The target is peptide methionine sulfoxide reductase MsrA from Acidobacteriota.

Target sequence: MRNPLAFLTLLCFGAAAACSGASAAVTIPSPVVDEARVTTKGERTAVLAGGCFWGIEAVFDHVKGVKSSVSGYSGGTQATAQYDIVSTGTTGHAESVQIVYDPSQVSYGQLLQIFFSVHDPTELNRQGPDDGTQYRTAIFYADEEQKRVAEAYIDQLNRAKVFKQRIVTQIVPLKAFYKAEDYHQDYLVHHPSQPYIVINDLPKVAYVRQQFQQLYK

Starting binder sequence: MEVPDSAVFLKDGRVVLLELDKKGRLRILVKLLNGKIYFIYPDGTTEEVKPKELMESHPSIKLSPESKELIEEVFSSGLSPKEIREAVKEILE

Predicted structure:
């Protein structure tokens, strides 16, 4: 067998580190506008769509103050809320994650900060390798406060030019969230070596562990 | 969080995976800087990966620490696609 160390050592000496459209070098600022701070334990719900729900679900499983993270569908009807039908890209559904959180431990703005850190919000009707309207970036707001925070944060990120292009994330009312099939729940935990998970989702969880240490669990 | 033995984290946060295809051929699975995911084979063949192809499980490959370091250096170095293909040929032979 050849000695690949000798070959690669020669190649590596001449190369500059290339850090580009990968999200690793992007620092997402804290939201200036956020929901009111509370000290009493409670429960609030956020619904976010950032492409395939497996990785987004796993990210929020690792956030302190998140009580549950559930993969599902929002934007379409109950009749079409099934994986095979949603996968046609014709239903109006986005693959989404419902996040139940304690607002005394984490804020909606902090959830949005993490959300924008772990997906590309400049891709229209796709996310990375996944093409289709079901993979669109979207925020399904439950009330006017969530709408206000989301609009302000997107404006903040666009003004700071955090991304190479403007954010295309939709901000739309949450009408309903439909839990996805049981097989999809906690998918990363059950399939940590599956190639899609390794390439697309392990980096997201690792990023949160590194960049959001105070919120990582 | 478990990381497969055949996976290598790059300094920029991306991951490289070595696996066998359905025919038992060794290949590298990687997301390149253009954001697209590719299979790279020992003969230098490069194929863009479709989402369904990522859903199939393949046999694990155990990597030595030396091989992991080598893969990290190649894919973190900012090499051109041609240079990456040449380096991959050497790794996979």
């Amino acid at each position: 067998m050849r000695n690949p160390l000798a070959f690669l050592t020669l190649l590596c000496f001449g190369a500059a580190a290339a850090c580009s459209g990968a999200s690793a070098a992007v620092t997402i600022p804290s939201p200036v506008v956020d929901e009111a701070r509370v000290t009493t334990k409670g429960e609030r719900t956020a619904v976010l769509a950032g492409g395939c729900f497996w990785g987004i679900e796993a990210v929020f499983d690792h956030v302190k103050g998140v009580k549950s993270s559930v993969s599902g569908y929002s934007g379409g009807t109950q009749a079409t809320a099934q994986y095979d039908i949603v996968s046609t890209g014709t239903t109006g559904h986005a693959e989404s994650v419902q996040i139940v959180y304690d607002p005394s431990q984490v804020s909606y703005g902090q959830l949005l900060q993490i959300f924008f850190s772990v997906h590309d919000p400049t891709e229209l009707n796709r996310q990375g390798p996944d093409d289709g309207t079901q993979y669109r970036t979207a925020i399904f707001y439950a009330d006017e406060e969530q709408k206000r925070v989301a609009e302000a944060y997107i404006d903040q990120l666009n003004r700071a030019k955090v991304f190479k292009q403007r954010i295309v994330t939709q901000i739309v009312p949450l009408k309903a969230f439909y839990k996805a099939e049981d097989y999809h729940q906690d998918y990363l935990v059950h399939h940590p070596s599956q190639p899609y998970i390794v390439i697309n989702d392990l980096p997201k969880v690792a990023y949160v562990r590194q960049q959001f240490q105070q919120l990582y669990k | 969080m478990e990381v497969p033995d055949s996976a290598v984290f790059l300094k920029d946060g991306r991951v490289v995976l070595l696996e066998l295809d359905k025919k038992g051929r060794l290949r590298i699975l990687v997301k390149l800087l253009n954001g697209k995911i590719y299979f790279i084979y020992p003969d230098g063949t490069t194929e863009e990966v479709k989402p369904k192809e990522l859903m199939e499980s393949h046999p694990s490959i155990k990597l030595s620490p030396e091989s992991k370091e080598l893969i990290e250096e190649v894919f973190s170095s900012g090499l051109s696609p041609k240079e990456i293909r040449e380096a991959v040929k050497e790794i996979l032979e």

Every structure and binding outcome here is a prediction, with no experimental measurement behind it.

How does D12N/G13I/R14Q alter the way the binder recognises the target?

Prediction: Recognition worsens sharply. Of these binder residues, at the entry to strand 2, only Gly13 reaches the target, grazing Pro203. The variant cannot be placed reliably. Branched isoleucine may strain a turn that suits glycine, although any of the three mutations could be responsible. The starting design remains the current lead.

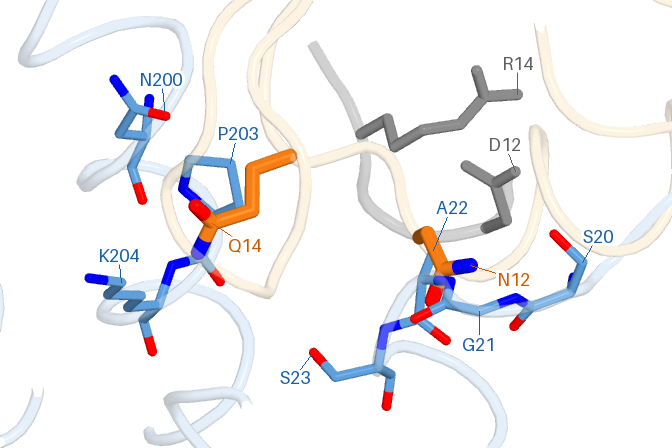
D12N and R14Q near target Ala22, Asn200 and Pro203, with old side chains gray, new ones orange and target residues blue. These views use one predicted model apiece and draw its polar contacts as dashes; the text counts only contacts that most of the models share.

With E90R, would the binder hold onto the target more firmly?

Prediction: Yes, more firmly. In binder helix 3, Glu90 forms a salt bridge with target Arg2 and rests against Phe7, whereas Arg90 has no lasting partner. The pose shifts, and binder Val74 leaves target Leu8. These losses do not explain the gain, but they suggest that those contacts are dispensable. This variant becomes the current lead.

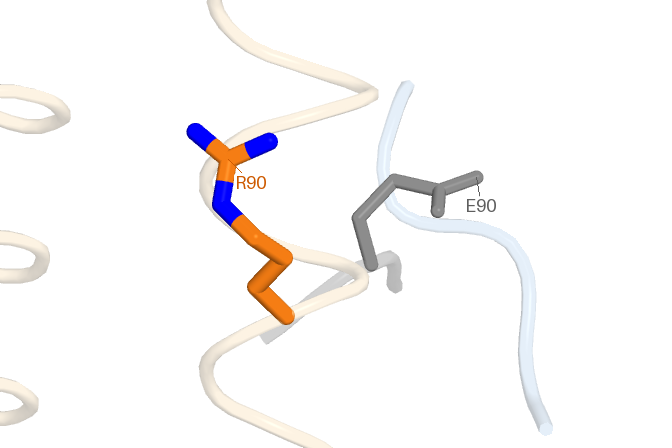
E90R, with no target residue close enough to be drawn.

For binding to the target, is the F9I/E19G/V74A variant an upgrade or a downgrade?

Prediction: A large downgrade, with no dependable bound structure. In the current lead, binder Phe9 on strand 1 lies against target Leu202 and Ala206, Glu19 on strand 2 skims Pro195, and Val74 in helix 2 has no partner. All three replacements are smaller, and glycine favors strands poorly, so a loosened fold is as plausible as a lost contact.

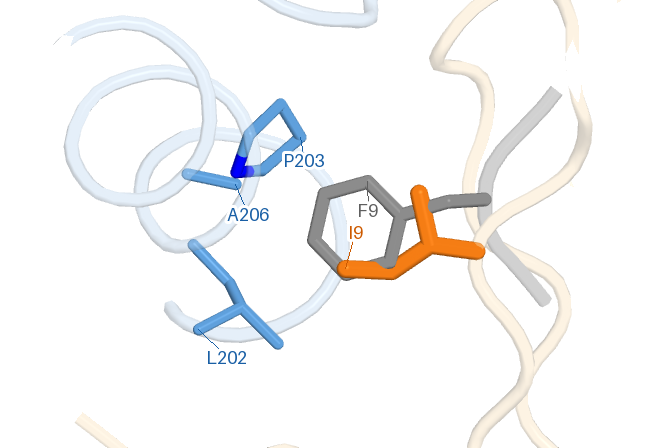
F9I beside target Leu202, Pro203 and Ala206.

How does L17Q/K31A/L33Y/D43N change recognition of the target?

Prediction: Recognition becomes much worse, and no convincing pose emerges. Binder Leu17 on strand 2 covers target Pro195 and Val198, while Lys31 on strand 3 brushes Ile199 and Asn200. In the binder's loops, Leu33 meets target Gly14 and Asp43 makes no contact. Flexible, polar glutamine and short alanine may cover this largely hydrophobic helix poorly, though neither is tested alone.

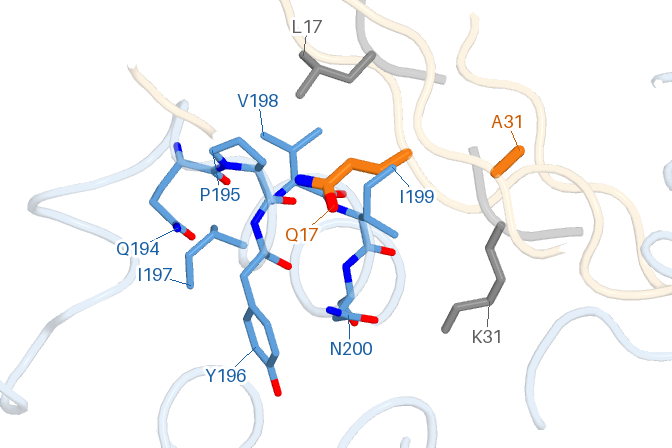
L17Q and K31A beside target Pro195, Val198, Ile199 and Asn200.

Would D12E/I40T/V74A give the binder a firmer hold?

Prediction: No, a far weaker one, without a reliable pose. Binder Asp12 now lightly touches target Ala15 and Ala18, while Ile40 on strand 4 and Val74 have no regular target partners. The contacts explain little. Threonine and alanine both remove hydrophobic bulk, which could unsettle the binder's own core.

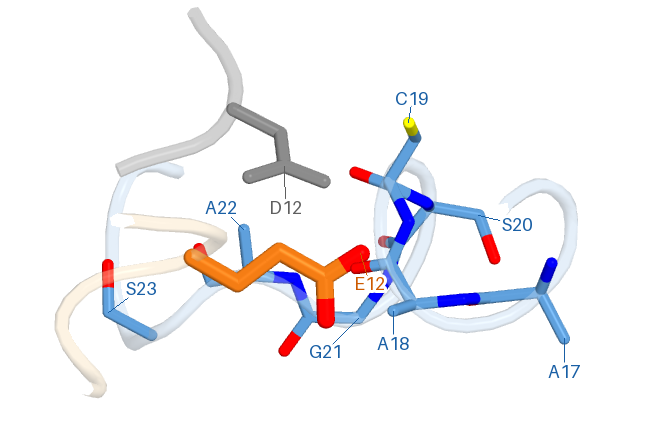
D12E near target Ala17, Ala18 and Cys19.

Is the E2R/L29Q/L33V variant an upgrade or a downgrade for binding?

Prediction: A substantial downgrade, leaving the binder's placement uncertain. In the current lead, binder loop residues Glu2 and Leu33 contact target Pro192 and Gly14 respectively, and Leu29 on strand 3 sits against Pro195 and Ile199. An amide at 29 would find few hydrogen-bond partners on those nonpolar side chains, but the charge reversal or the shorter residue at 33 may also contribute.

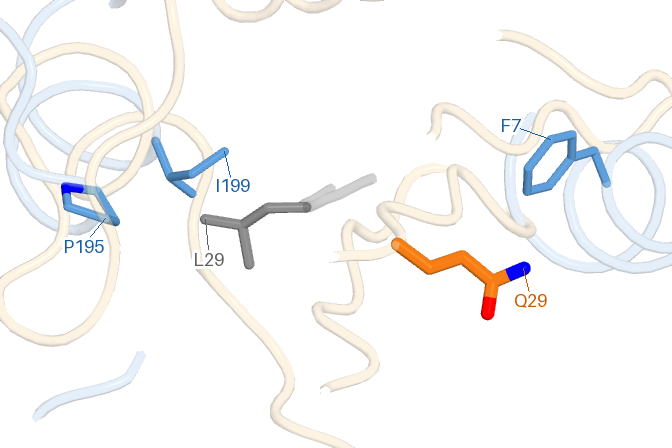
L29Q near target Phe7, Pro195 and Ile199.

What does V15W do to recognition of the target?

Prediction: Recognition deteriorates greatly. Binder Val15 on strand 2 nestles against target Val198 and Pro203, and with tryptophan there, no trustworthy complex forms. This mutation stands alone, so the loss belongs to it. The surface is hydrophobic, but the large indole ring may not fit with the present neighbours and binding orientation.

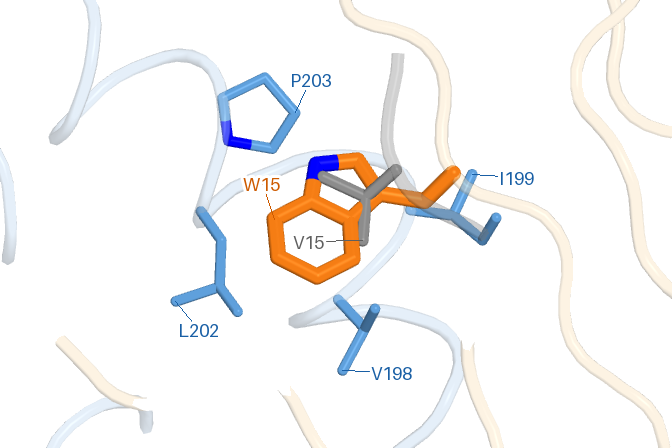
V15W beside target Val198, Ile199, Leu202 and Pro203.

Carrying G44I/L54Y/F75D, would the binder grip the target more firmly?

Prediction: No, much less firmly, with no settled pose. Leu54 in binder helix 1 hydrogen-bonds through its backbone to target Gln194 and the backbone of Tyr196, and also leans on Tyr196. A larger tyrosine could disturb that close fit. Binder Gly44 on strand 5 and Phe75 in helix 2 have no target partners, but branching at the first or charge at the second could damage the fold.

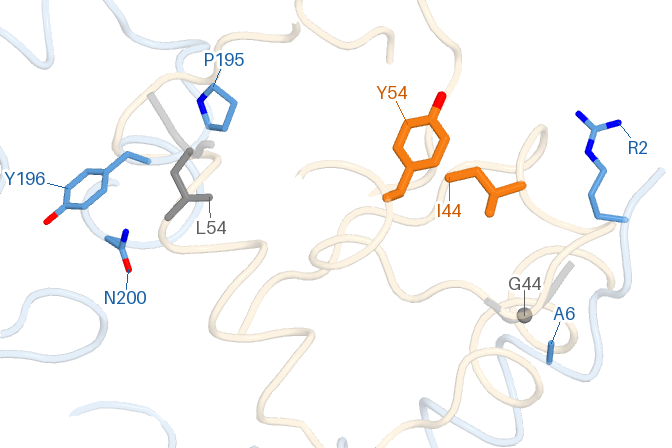
L54Y and G44I, with target Arg2, Pro195, Tyr196 and Asn200.

Does D12W/E56S/V88W upgrade or downgrade binding?

Prediction: It is a major downgrade, and the complex is poorly defined. Binder Asp12 only grazes target Ala15 and Ala18, loop residue Glu56 skims Gln194 and Pro195, and Val88 in helix 3 makes no contact. Such light contacts offer no clear explanation, although two added tryptophans could crowd a small protein.

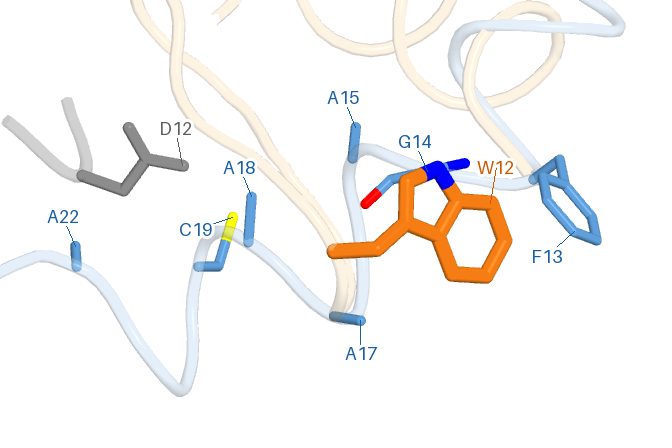
D12W near target Phe13, Ala15 and Ala18.

How does D12F affect the binder's recognition of the target?

Prediction: Recognition falls off steeply. Binder Asp12 has only glancing contact with target Ala15 and Ala18, yet phenylalanine alone leaves no credible pose. Aspartate often stabilises tight turns by hydrogen-bonding to nearby backbone. Such a role would fit the losses with asparagine, glutamate and tryptophan too, though those come with other mutations.

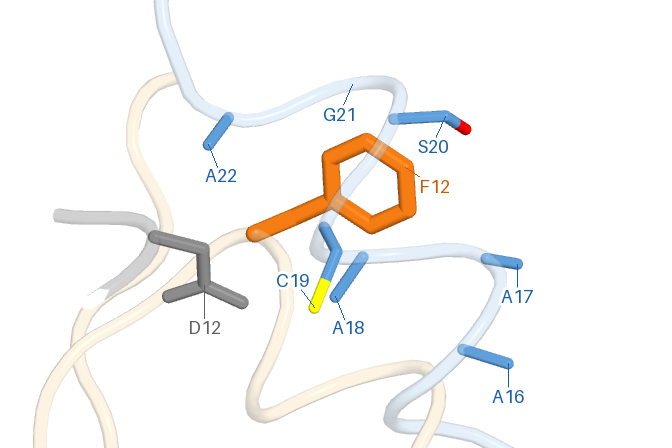
D12F near target Ala16, Ala17 and Ala18.

Would the binder hold on more firmly with E19D/K31R/P51F/L70K?

Prediction: Yes, far more firmly. In binder helix 1, Pro51 only brushes target Pro129. Phe51 instead lies against target Trp54, Asp130 and Tyr196, and forms a backbone-to-backbone hydrogen bond with Pro129. Its ring suits the aromatic neighbours, and unlike proline it has a backbone NH to donate. Binder Arg31 rests more fully on target Ile199 than lysine does. Position 19 still skims target Pro195, and position 70 in helix 2 has no partner before or after.

The pose shifts, bringing binder Met1, Phe9 and Val15 onto target Leu188, Pro203 and Ile199 respectively, while other contacts lapse, including binder Leu17 with target Val198. Phe51 is the likeliest contributor, but it is not isolated. All four mutations enter the current lead.

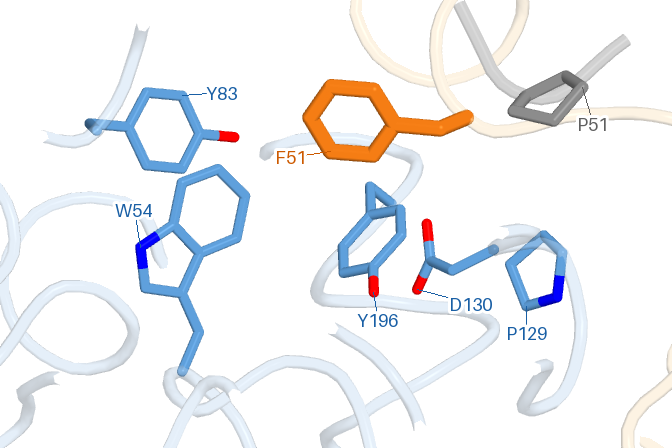
P51F among target Trp54, Tyr83, Pro129, Asp130 and Tyr196.

For binding, is K36E/F51K/F75K an upgrade or a downgrade?

Prediction: A severe downgrade, with no reliable docking position. Binder Lys36 on strand 4 lies near the like charge of target Arg126, so glutamate looks helpful in principle. However, lysine at binder position 51 removes the ring that meets target Trp54 and Tyr196, and lysine at 75 may disturb the fold. Any benefit from K36E is hidden.

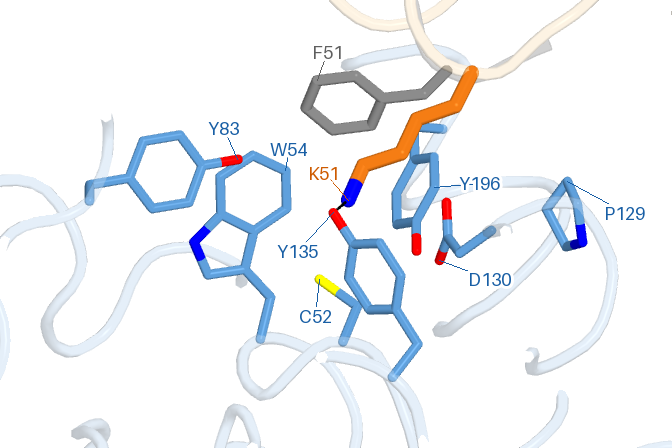
F51K among target Trp54, Pro129, Asp130 and Tyr196.

How does V15W/R25E/F39R alter recognition?

Prediction: Recognition improves. Binder Val15 contacts target Ile199 and Pro203, whereas Trp15 spreads over Leu202 and Pro203, taking over surface that binder Phe9 gives up. Binder Leu17 regains target Val198, Arg31 adds Pro203, and Ile37 adds Asn200. Binder positions 25 and 39, on strands 3 and 4, have no target partners in either form.

V15W alone loses heavily in the earlier background, so the intervening pose shift or the accompanying mutations may make room for the ring. All three mutations join the current lead.

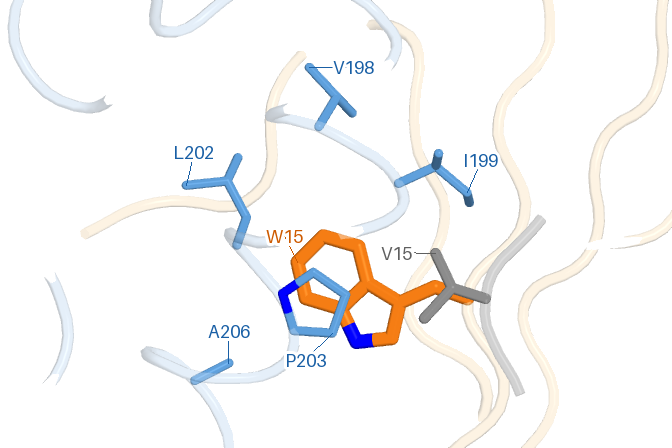
V15W beside target Ile199, Leu202, Pro203 and Ala206.

With T45I/F75L/S80R, would the binder hold the target more tightly?

Prediction: No, much more loosely, and its position becomes uncertain. Binder Thr45 on strand 5, Phe75 and loop residue Ser80 all lack persistent target contacts, so the interface does not explain the loss. This is another unfavorable variant that replaces Phe75, hinting that its ring supports the binder's structure.

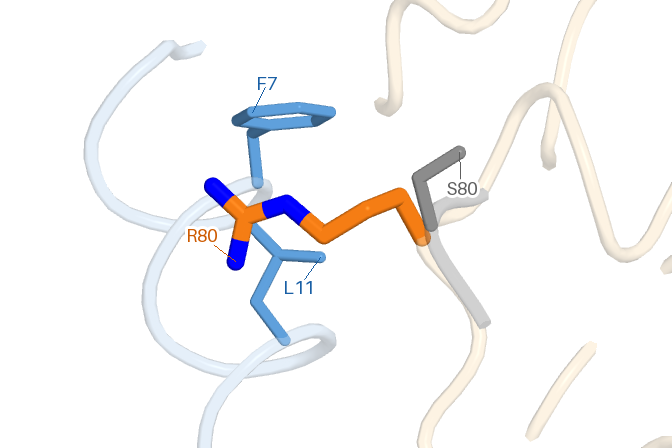
S80R near target Phe7 and Leu11.

Is F9P/L17H/N34D/T45S an upgrade or a downgrade for binding?

Prediction: Neither; a sideways move. Binder position 9 loses a faint contact with target Gln210. His17 keeps leucine's contacts with target Val198 and Ile199 but drops Pro195, so a ring with some polarity seems tolerable here. Binder loop position 34 still grazes target Asp120, and Ser45 gains contact and a hydrogen bond with target Arg2. Small gains and losses may cancel, and the current lead is kept.

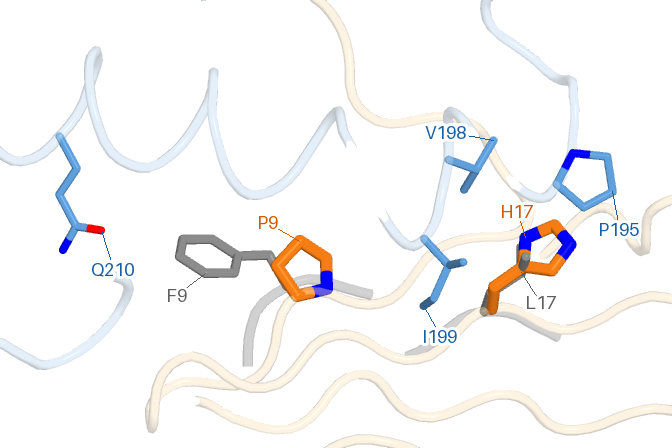
L17H and F9P, with target Pro195, Val198, Ile199 and Gln210.

What happens to recognition with E48D/F51M/F75H/L79M?

Prediction: Recognition worsens greatly. Shortening binder Glu48 on strand 5 to aspartate loses its salt bridge with target Arg126. Met51 touches target Pro129 and Tyr196 but lacks phenylalanine's Trp54 contact and backbone hydrogen bond. Binder position 75 remains without a partner, and loop position 79 loses its light touch on target Leu11.

As the pose shifts, binder Trp15 leaves target Leu202 and Pro203, and Arg31 leaves Ile199. New contacts from binder Pro4 and Phe9 apparently cannot compensate. Side-chain reach and shape both seem important, though no mutation can be singled out.

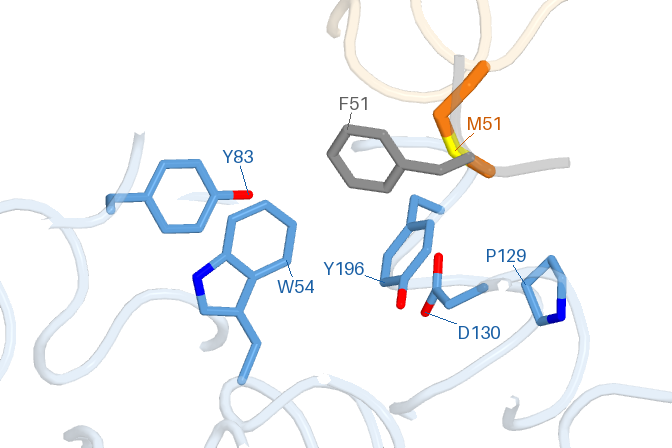
F51M among target Trp54, Pro129, Asp130 and Tyr196.

Would L32F/Y41R/K50E make the binder's hold firmer?

Prediction: No, far less firm. Binder loop residue Lys50 lies against target Pro129 and forms a salt bridge with Asp131, despite nearby Arg126. Glu50 merely brushes Pro129 and loses the bridge, plausibly repelled by Asp131. On binder strand 3, position 32 goes from grazing target Leu10 and Phe13 to fuller contact with Phe13, which binder Val30 also reaches as the pose shifts. Binder position 41 on strand 4 has no partner either way. The added hydrophobic contact does not rescue the combination.

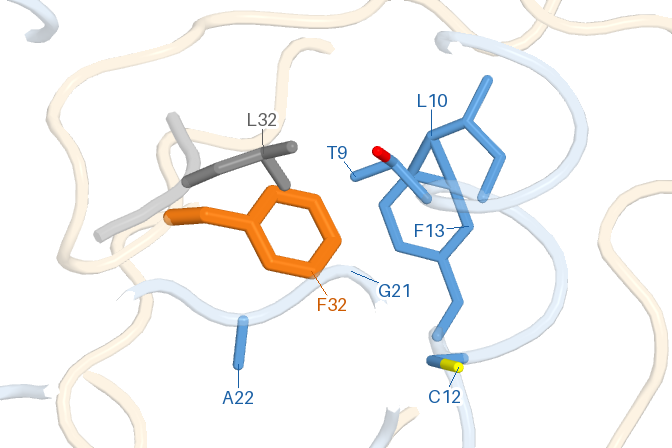
L32F near target Leu10, Cys12 and Phe13.

The best design overall comes from the V15W/R25E/F39R step and also carries E90R and E19D/K31R/P51F/L70K. It is predicted to bind far better than the starting design, with a confidently modelled interface.

Final binder sequence: MEVPDSAVFLKDGRWVLLDLDKKGELRILVRLLNGKIYRIYPDGTTEEVKFKELMESHPSIKLSPESKEKIEEVFSSGLSPKEIREAVKRILE

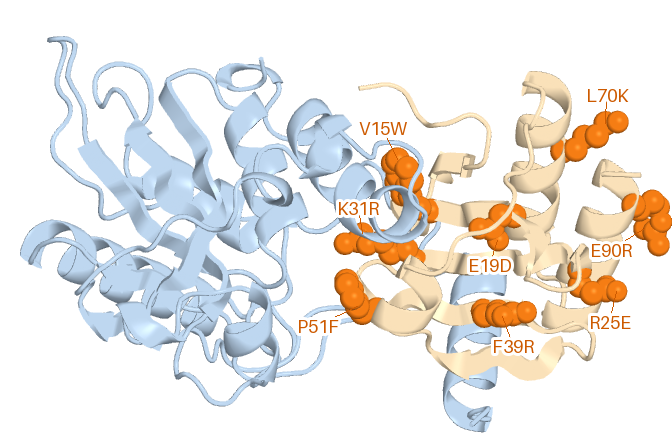
The final complex, with the target pale blue, the binder pale orange and side chains that differ from the start as orange spheres.

The predictions favor broad nonpolar coverage of the target's helical surface from Pro195 to Val205. Binder Met1, Pro4, Trp15, Leu17, Ile37 and the long side chain of Arg31 provide it. Position 17 appears to accept histidine, while tryptophan at 15 is favored only in the later background.

Around target Trp54, Pro129 and Tyr196, the predictions favor an aromatic ring at binder position 51, supported by hydrophobic Leu54 and Met55, with backbone hydrogen bonds from 51 and 54. At the edge, they favor a long acidic side chain at binder position 48 for target Arg126 and a basic one at 50 for target Asp131. These preferences are inferred from combined mutations.

The changes to avoid are replacing binder Asp12 or Phe75, putting lysine or methionine at 51, and putting glutamine at 17 or 29, all of which occur only in variants predicted to be much worse. Of these, only D12F is tested alone. Extra contact with the target's N-terminal stretch brings no predicted net gain in the variants that make it, so the predictions favor preserving the central hydrophobic contacts and the fold that presents them.